The target was D-aminoacyl-tRNA deacylase from Chloroflexota: MRFLIQKVSSAEVSVEKNIIGKIEDGLCVFVGYKNNDTIEDINYLVNKLVNMRIFPNENKTKYFDKSILETKYKILLISQFTLYADNKKGRRPSFLLAAKSEIAKNLYKTTIELMRSYNIPLETGKFQAMMEIKLVNIGPTTIMIDSDDKNYTS

The starting design was a 93-residue minibinder: DDEKYFFMLTKDAKTKDGIPFRVLFQYDSKKKTLLVLAVDLDKLDPFYFKVKASGVKKKDIDVEVTELGKDHFKLTVLVKGKKDIDLDLKKKN

The two are predicted to dock like this:
């Protein structure tokens, strides 16, 4: 399971020119699932995300000091199976590593349920829809985390 | 002969004193495995378990949470027609 995290001053998602989710300051998070992902992977990444010290402290002496739990900021969560693009062979990306749609939909619903248990304001896109994303990345700050890293962390 | 059966489920529970928990389940009949993630919604503490289980149906699962002491809880997974599964929710120091 993968998160691509962008720190934003604004982010919005549109489907067929209609805005279906919008945030101001916060995190725009793209999520991808692989075929063998479980609630263990979901727990690992959501816990990493909500505890990640990515916001400045009050007096701005530390740029990376506060987690989103210590703020009033919001998350925009966007499903993005292309985070599992495999580009090792040929000129066209392969997506065979990406979870099958029904499995990924169940994992996505469970990810939302877990994120909401942290009482963080959460906006979402439409699962596997053709979406347009408009955002302003601040920093820029872009971080990728992968649940396979749980096997290598101490 | 077993039919391939997979589900995910969320259940909420409270202790007698009102401590709220959210419990997430994932079951795979081929692996005969019930994955359980319990979250203390006040402290935001997760507890993860991998339990061997067979013949589990989504409609047959319920949960109870009992306080055993300071920051120590018992999660009882109730499976209709099967023995209860007791899981020890104790934070590692």
């Amino acid at each position: 399971m993968r998160f691509l995290i962008q720190k934003v001053s604004s982010a919005e998602v549109s489907v067929e020119k209609n805005i279906i989710g919008k945030i101001e300051d916060g995190l725009c998070v793209f999520v991808g699932y692989k075929n063998n992902d479980t609630i263990e992977d979901i727990n690992y990444l959501v816990n990493k995300l909500v505890n990640m010290r990515i916001f400045p402290n009050e007096n701005k002496t530390k740029y990376f000091d506060k987690s989103i739990l210590e703020t009033k900021y919001k998350i925009l969560l966007i499903s993005q199976f292309t985070l599992y693009a495999d580009n090792k062979k040929g000129r066209r990306p392969s997506f065979l590593l990406a979870a099958k749609s029904e499995i990924a939909k169940n994992l996505y619903k469970t990810t939302i349920e877990l994120m909401r248990s942290y009482n963080i304001p959460l906006e979402t896109g439409k699962f596997q829809a053709m979406m347009e994303i408009k955002l302003v990345n601040i920093g820029p700050t872009t971080i990728m985390i992968d649940s396979d890293d749980k096997n290598y962390t101490s | 002969d077993d039919e391939k059966y997979f589900f995910m489920l969320t259940k909420d529970a409270k202790t007698k004193d009102g401590i709220p928990f959210r419990v997430l389940f994932q079951y795979d009949s081929k692996k005969k495995t019930l994955l359980v993630l319990a979250v203390d919604l006040d402290k935001l503490d997760p507890f993860y378990f991998k339990v061997k289980a067979s013949g589990v149906k989504k409609k047959d699962i319920d949960v109870e949470v009992t306080e055993l002491g300071k920051d120590h809880f018992k999660l009882t997974v109730l499976v209709k027609g099967k023995k209860d599964i007791d899981l020890d929710l104790k934070k590692k120091n």

The site was mostly helical. One stretch of the target, from Asp37 to Asn47, offered Ile39 among polar and acidic neighbours. Another, from Lys100 to Asn119, mixed the hydrophobic Ile103, Leu107, Leu114 and Tyr118 with the polar Asn106, Thr110, Glu113 and Ser117.

All structures and changes in binding described here were computed from predicted interfaces, not measured. Each step made two mutations in the incumbent, the best binder design up to that point.

## Step 1: Positions 8 and 22

Met8 to Val with Arg22 to Glu scored below the starting design. The pair put a shorter, branched side chain in strand 1 and reversed a charge in strand 2. Neither design could be placed reliably on the target, so contacts could not explain the result.

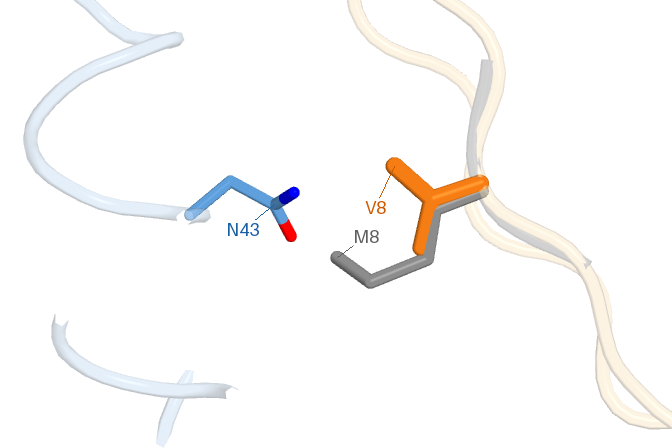
Met8 to Val near target Asn43, with the old binder laid onto the new pose, the old side chain gray, the new one orange and the target blue. Each close-up shows one of several predicted models, with close polar atoms joined by dashes; only those that persist from model to model count as bonds in the text.

## Step 2: Positions 24 and 35

Leu24 to Ser and Leu35 to Val gave a predicted loss against the start. Both removed hydrophobic bulk, from strands 2 and 3 respectively. That may have left less surface to bury, but the binder's placement remained uncertain.

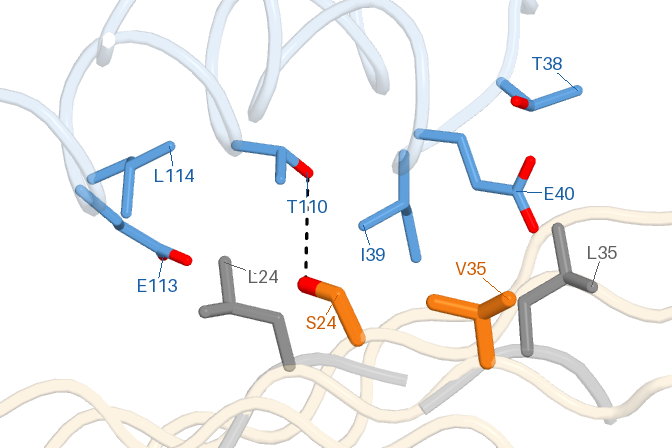
Leu24 to Ser and Leu35 to Val, with target Thr38, Ile39, Glu40, Thr110, Glu113 and Leu114.

## Step 3: Positions 44 and 48

Leu44 to Phe with Tyr48 to Glu also scored below the start, which remained the incumbent. Strand 4 gained one aromatic ring and traded another for a negative charge. No dependable binding geometry emerged to show which mutation mattered.

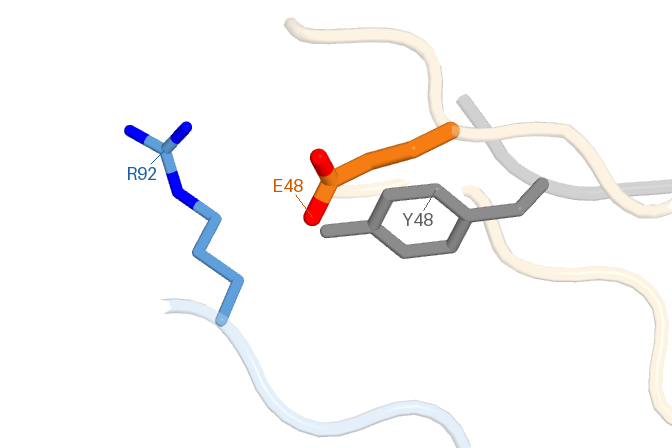
Tyr48 to Glu near target Arg92, with the old binder laid onto the new pose.

## Step 4: Positions 24 and 44

Leu24 to Phe with Leu44 to Phe brought a large predicted gain, and both were carried forward. The binder now took up a well-defined position. Its Phe24 lay against target Thr110, Glu113 and Leu114, while its Phe44 met target Ser117, Tyr118 and Asn119.

The broad rings plausibly covered these patches better than leucine could. Phe44 had not been enough alongside Glu48 in step 3, but neither phenylalanine was tested alone, so the credit belonged to the pair.

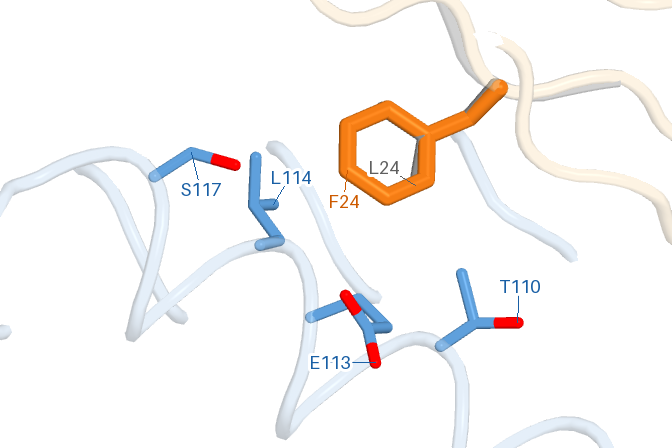
Leu24 to Phe, with target Thr110, Glu113, Leu114 and Ser117.

## Step 5: Positions 8 and 41

Met8 to Ile and Leu41 to Phe scored far below the new incumbent. Met8 had rested on target Asn106, Leu107 and Thr110, and Leu41, in a binder loop, on target Ser117. The variant no longer docked convincingly. Isoleucine may have lacked methionine's reach, or the ring at 41 may have crowded the interface.

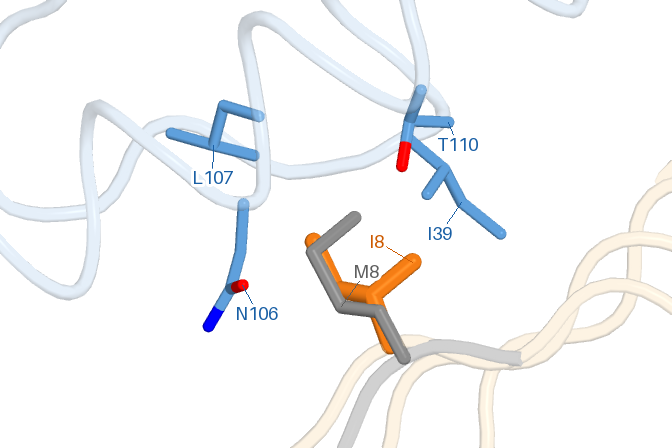
Met8 to Ile, with target Ile39, Asn106, Leu107 and Thr110.

## Step 6: Positions 6 and 37

Phe6 to Val with Leu37 to Ala produced a large predicted loss. Phe6, in strand 1, had only grazed target Asn106, whereas Leu37, in strand 3, had sat against target Asn43 and Leu114. The variant's placement was unreliable. Losing the leucine's packing seemed the likelier cause, though the two mutations were not separated.

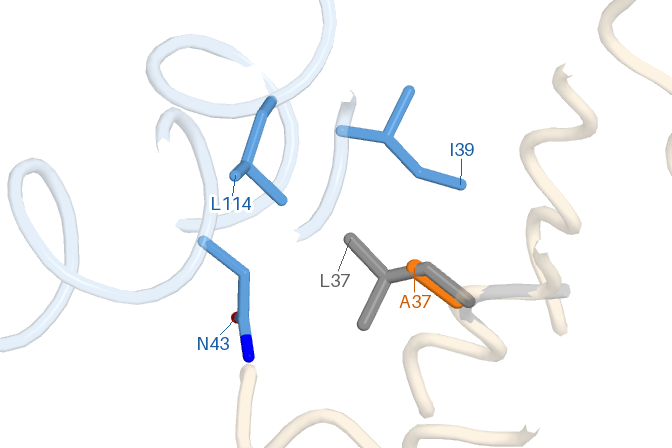
Leu37 to Ala, laid onto the earlier design's pose, with target Ile39, Asn43 and Leu114.

## Step 7: Positions 24 and 26

With Phe24 to Trp and Gln26 to Phe, the design scored far below the incumbent. Gln26 had lain along target Thr38 and Ile39 and hydrogen-bonded to the Ile39 backbone, which a phenylalanine side chain cannot do. Tryptophan also needed more room than Phe24 had occupied beside target Leu114. Either could explain why the model found no clear binding mode.

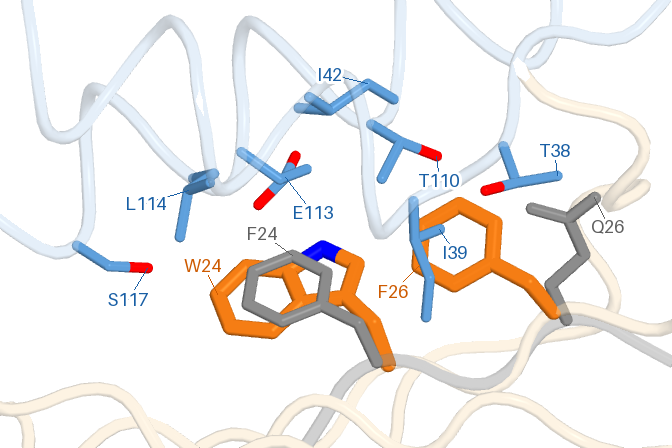
Phe24 to Trp and Gln26 to Phe, laid onto the earlier pose, with target residues including Thr38, Ile39, Thr110 and Leu114.

## Step 8: Positions 24 and 26 again

Phe24 to Tyr with Gln26 to Glu gave another large predicted loss. These mutations nearly preserved shape, yet the binder lost its defined position. The added hydroxyl may have been costly to bury near target Leu114. Glutamate, meanwhile, lacked glutamine's hydrogen-bond donor and would have brought negative charge near target Asp37.

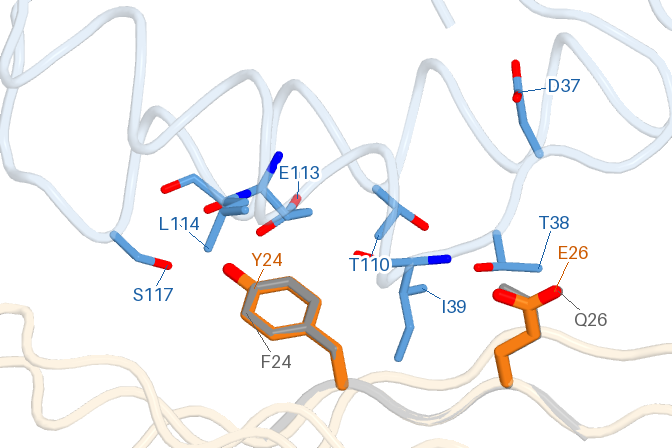
Phe24 to Tyr and Gln26 to Glu, laid onto the earlier pose, with target residues including Asp37, Ile39, Glu113 and Leu114.

## Step 9: Positions 6 and 48

Phe6 to Ile and Tyr48 to Leu scored above the incumbent and were both kept. Ile6 gave up the faint contact with target Asn106 and formed no lasting one in its place. Tyr48 had covered target Ile39 and Glu40, while Leu48 met only Glu40.

Binder Lys50 also gained a salt bridge to target Glu40. The smaller residue at 48 may have made room for that pairing, which could account for a gain despite reduced direct packing.

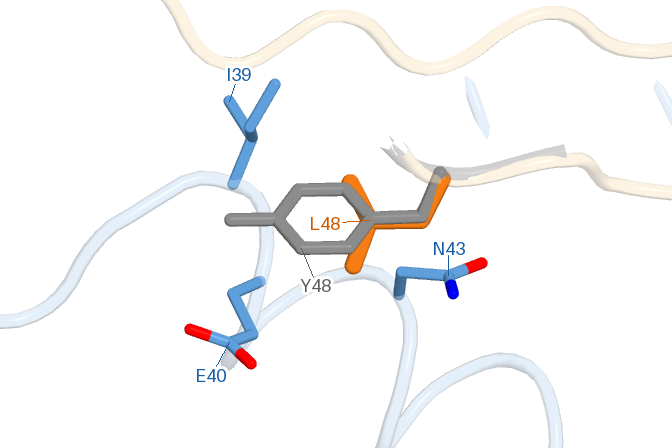
Tyr48 to Leu, with target Ile39, Glu40 and Asn43.

## Step 10: Positions 26 and 37

Gln26 to Thr with Leu37 to Glu scored far below the updated incumbent. No trustworthy interface remained. Threonine was probably too short to reach the backbone of target Ile39, and glutamate put a charge where leucine had packed against target Asn43 and Leu114.

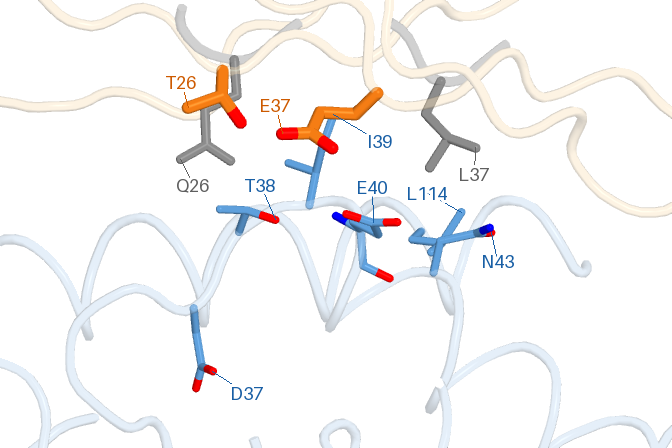
Gln26 to Thr and Leu37 to Glu, laid onto the earlier pose, with target residues including Thr38, Ile39, Asn43 and Leu114.

## Step 11: Positions 44 and 48 again

Phe44 to Ile and Leu48 to Asn led to a large predicted loss. Ile44 retained target Tyr118 but not Ser117 or Asn119, suggesting that the ring's breadth mattered. Asn48 left target Glu40 and only brushed Asn43. Binder Leu35 picked up contact with target Glu40, evidently without making up the difference.

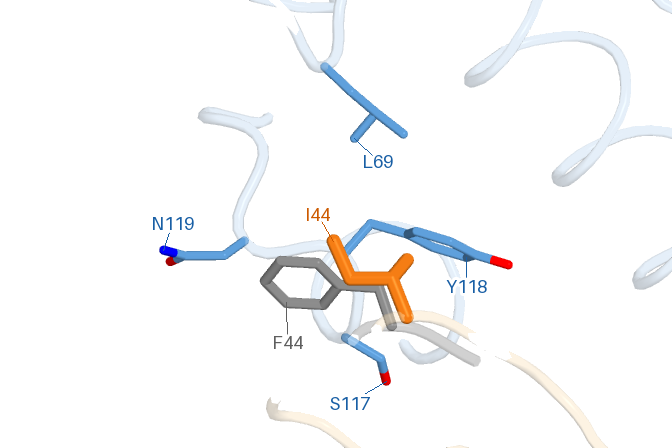
Phe44 to Ile, with target Leu69, Ser117, Tyr118 and Asn119.

## Step 12: Positions 22 and 24

The variant carrying Arg22 to Lys and Phe24 to His scored far below the incumbent. Lys22 leaned on target Glu113, where arginine had only skimmed Glu113 and Ser117. His24 stayed against target Thr110 and Glu113 and hydrogen-bonded to Thr110, but lost Leu114.

The wider interface shifted too. Binder Val39, Pro46 and Leu48 gained contacts, while Met8 left target Thr110, Leu37 left target Asn43, and Thr10 lost its hydrogen bond to target Glu113. A smaller polar ring appeared to be a poor substitute for phenylalanine.

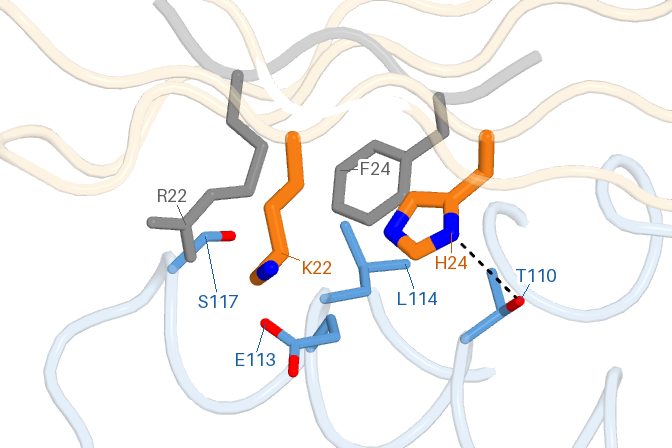
Phe24 to His and Arg22 to Lys, with target Thr110, Glu113, Leu114 and Ser117.

## Step 13: Positions 24 and 44 again

Phe24 to Trp with Phe44 to Trp resulted in a large predicted loss. Trp24 kept phenylalanine's partners and added a hydrogen bond to target Glu113, while Trp44 held target Ser117 and Tyr118 but lost Asn119. Binder Glu3 reached target Lys100, and binder Met8 came off target Thr110. These modest changes did not explain the size of the loss, although the larger rings may have fitted less well.

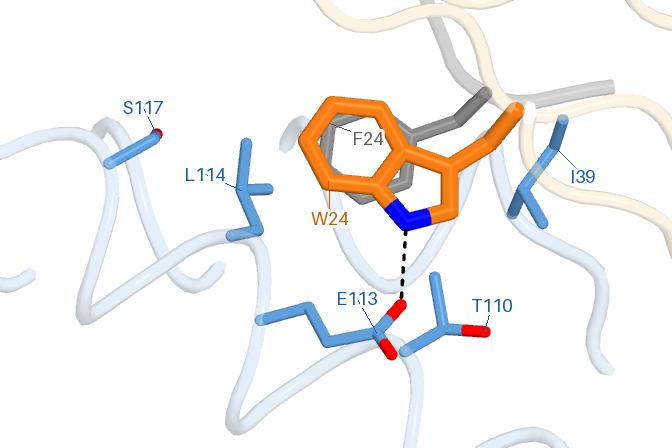
Phe24 to Trp, with target Ile39, Thr110, Glu113, Leu114 and Ser117.

## Step 14: Positions 25 and 46

Phe25 to Leu and Pro46 to His scored below the incumbent. Leu25 lost a marginal contact with target Ile39. Pro46 had lightly touched target Asn43, Asn47 and Tyr118, whereas His46 hydrogen-bonded to both asparagines and rested on Asn47. The contacts alone did not account for the loss; the original residues may have helped shape the binder's sheet.

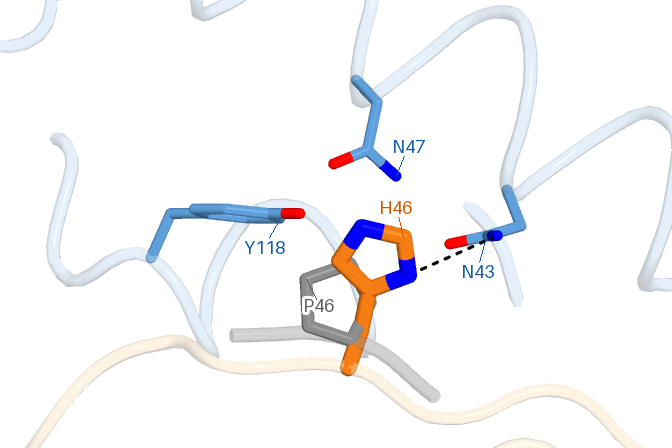
Pro46 to His, with target Asn43, Asn47 and Tyr118.

## Step 15: Positions 2 and 8

Asp2 to Pro with Met8 to Phe yielded a predicted gain, and both were retained. Asp2 had made no persistent contact, but Pro2 settled against target Ile103, as did binder Ile6. Phe8 kept methionine's contacts with target Asn106 and Leu107 and exchanged Thr110 for Ile39, bridging the two stretches of the site. Wider hydrophobic coverage was a plausible reason, with neither mutation isolated.

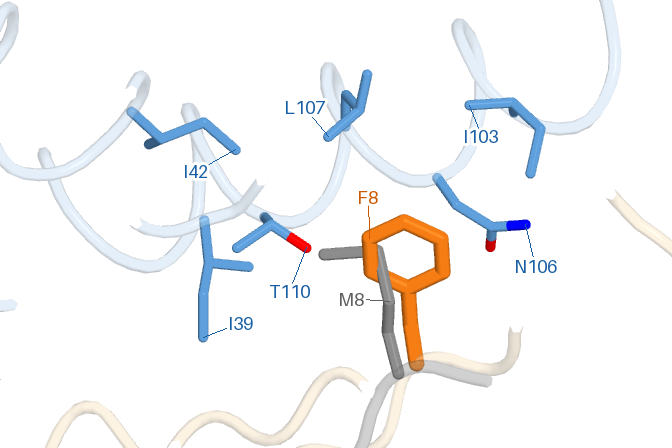
Met8 to Phe, with target Ile39, Ile42, Ile103, Asn106, Leu107 and Thr110.

## The best design and what the target favored

The step 15 design was the best overall and scored far above the start, with a confidently predicted interface: DPEKYIFFLTKDAKTKDGIPFRVFFQYDSKKKTLLVLAVDLDKFDPFLFKVKASGVKKKDIDVEVTELGKDHFKLTVLVKGKKDIDLDLKKKN

It differed from the start in carrying Pro2, Ile6, Phe8, Phe24, Phe44 and Leu48.

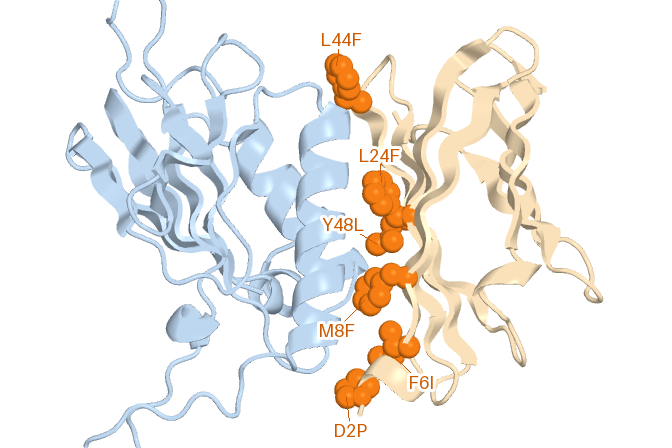
The whole final complex, with the target pale blue, the binder pale orange and the side chains that differ from the start as orange spheres.

The predictions favored a largely hydrophobic sheet laid across the target's helices. Phenylalanine suited binder position 24 over target Thr110, Glu113 and Leu114, position 44 over target Ser117 to Asn119, and position 8 between target Ile39 and Leu107. Binder leucines at 35, 37, 41 and 48 filled in around them, and nonpolar residues at 2 and 6 covered target Ile103. Polar links completed the interface: binder Gln26 to the backbone of target Ile39, binder Thr10 to target Glu113, and binder Lys50 to target Glu40.

The predictions disfavored binders with a larger or more polar residue at 24, isoleucine or tryptophan at 44, alanine or glutamate at 37, or any tested replacement for Gln26. Because the mutations came in pairs, these preferences remained inferences. Across the series, well-fitted nonpolar packing with the existing polar links intact scored above designs that added hydrogen bonds through histidine or tryptophan.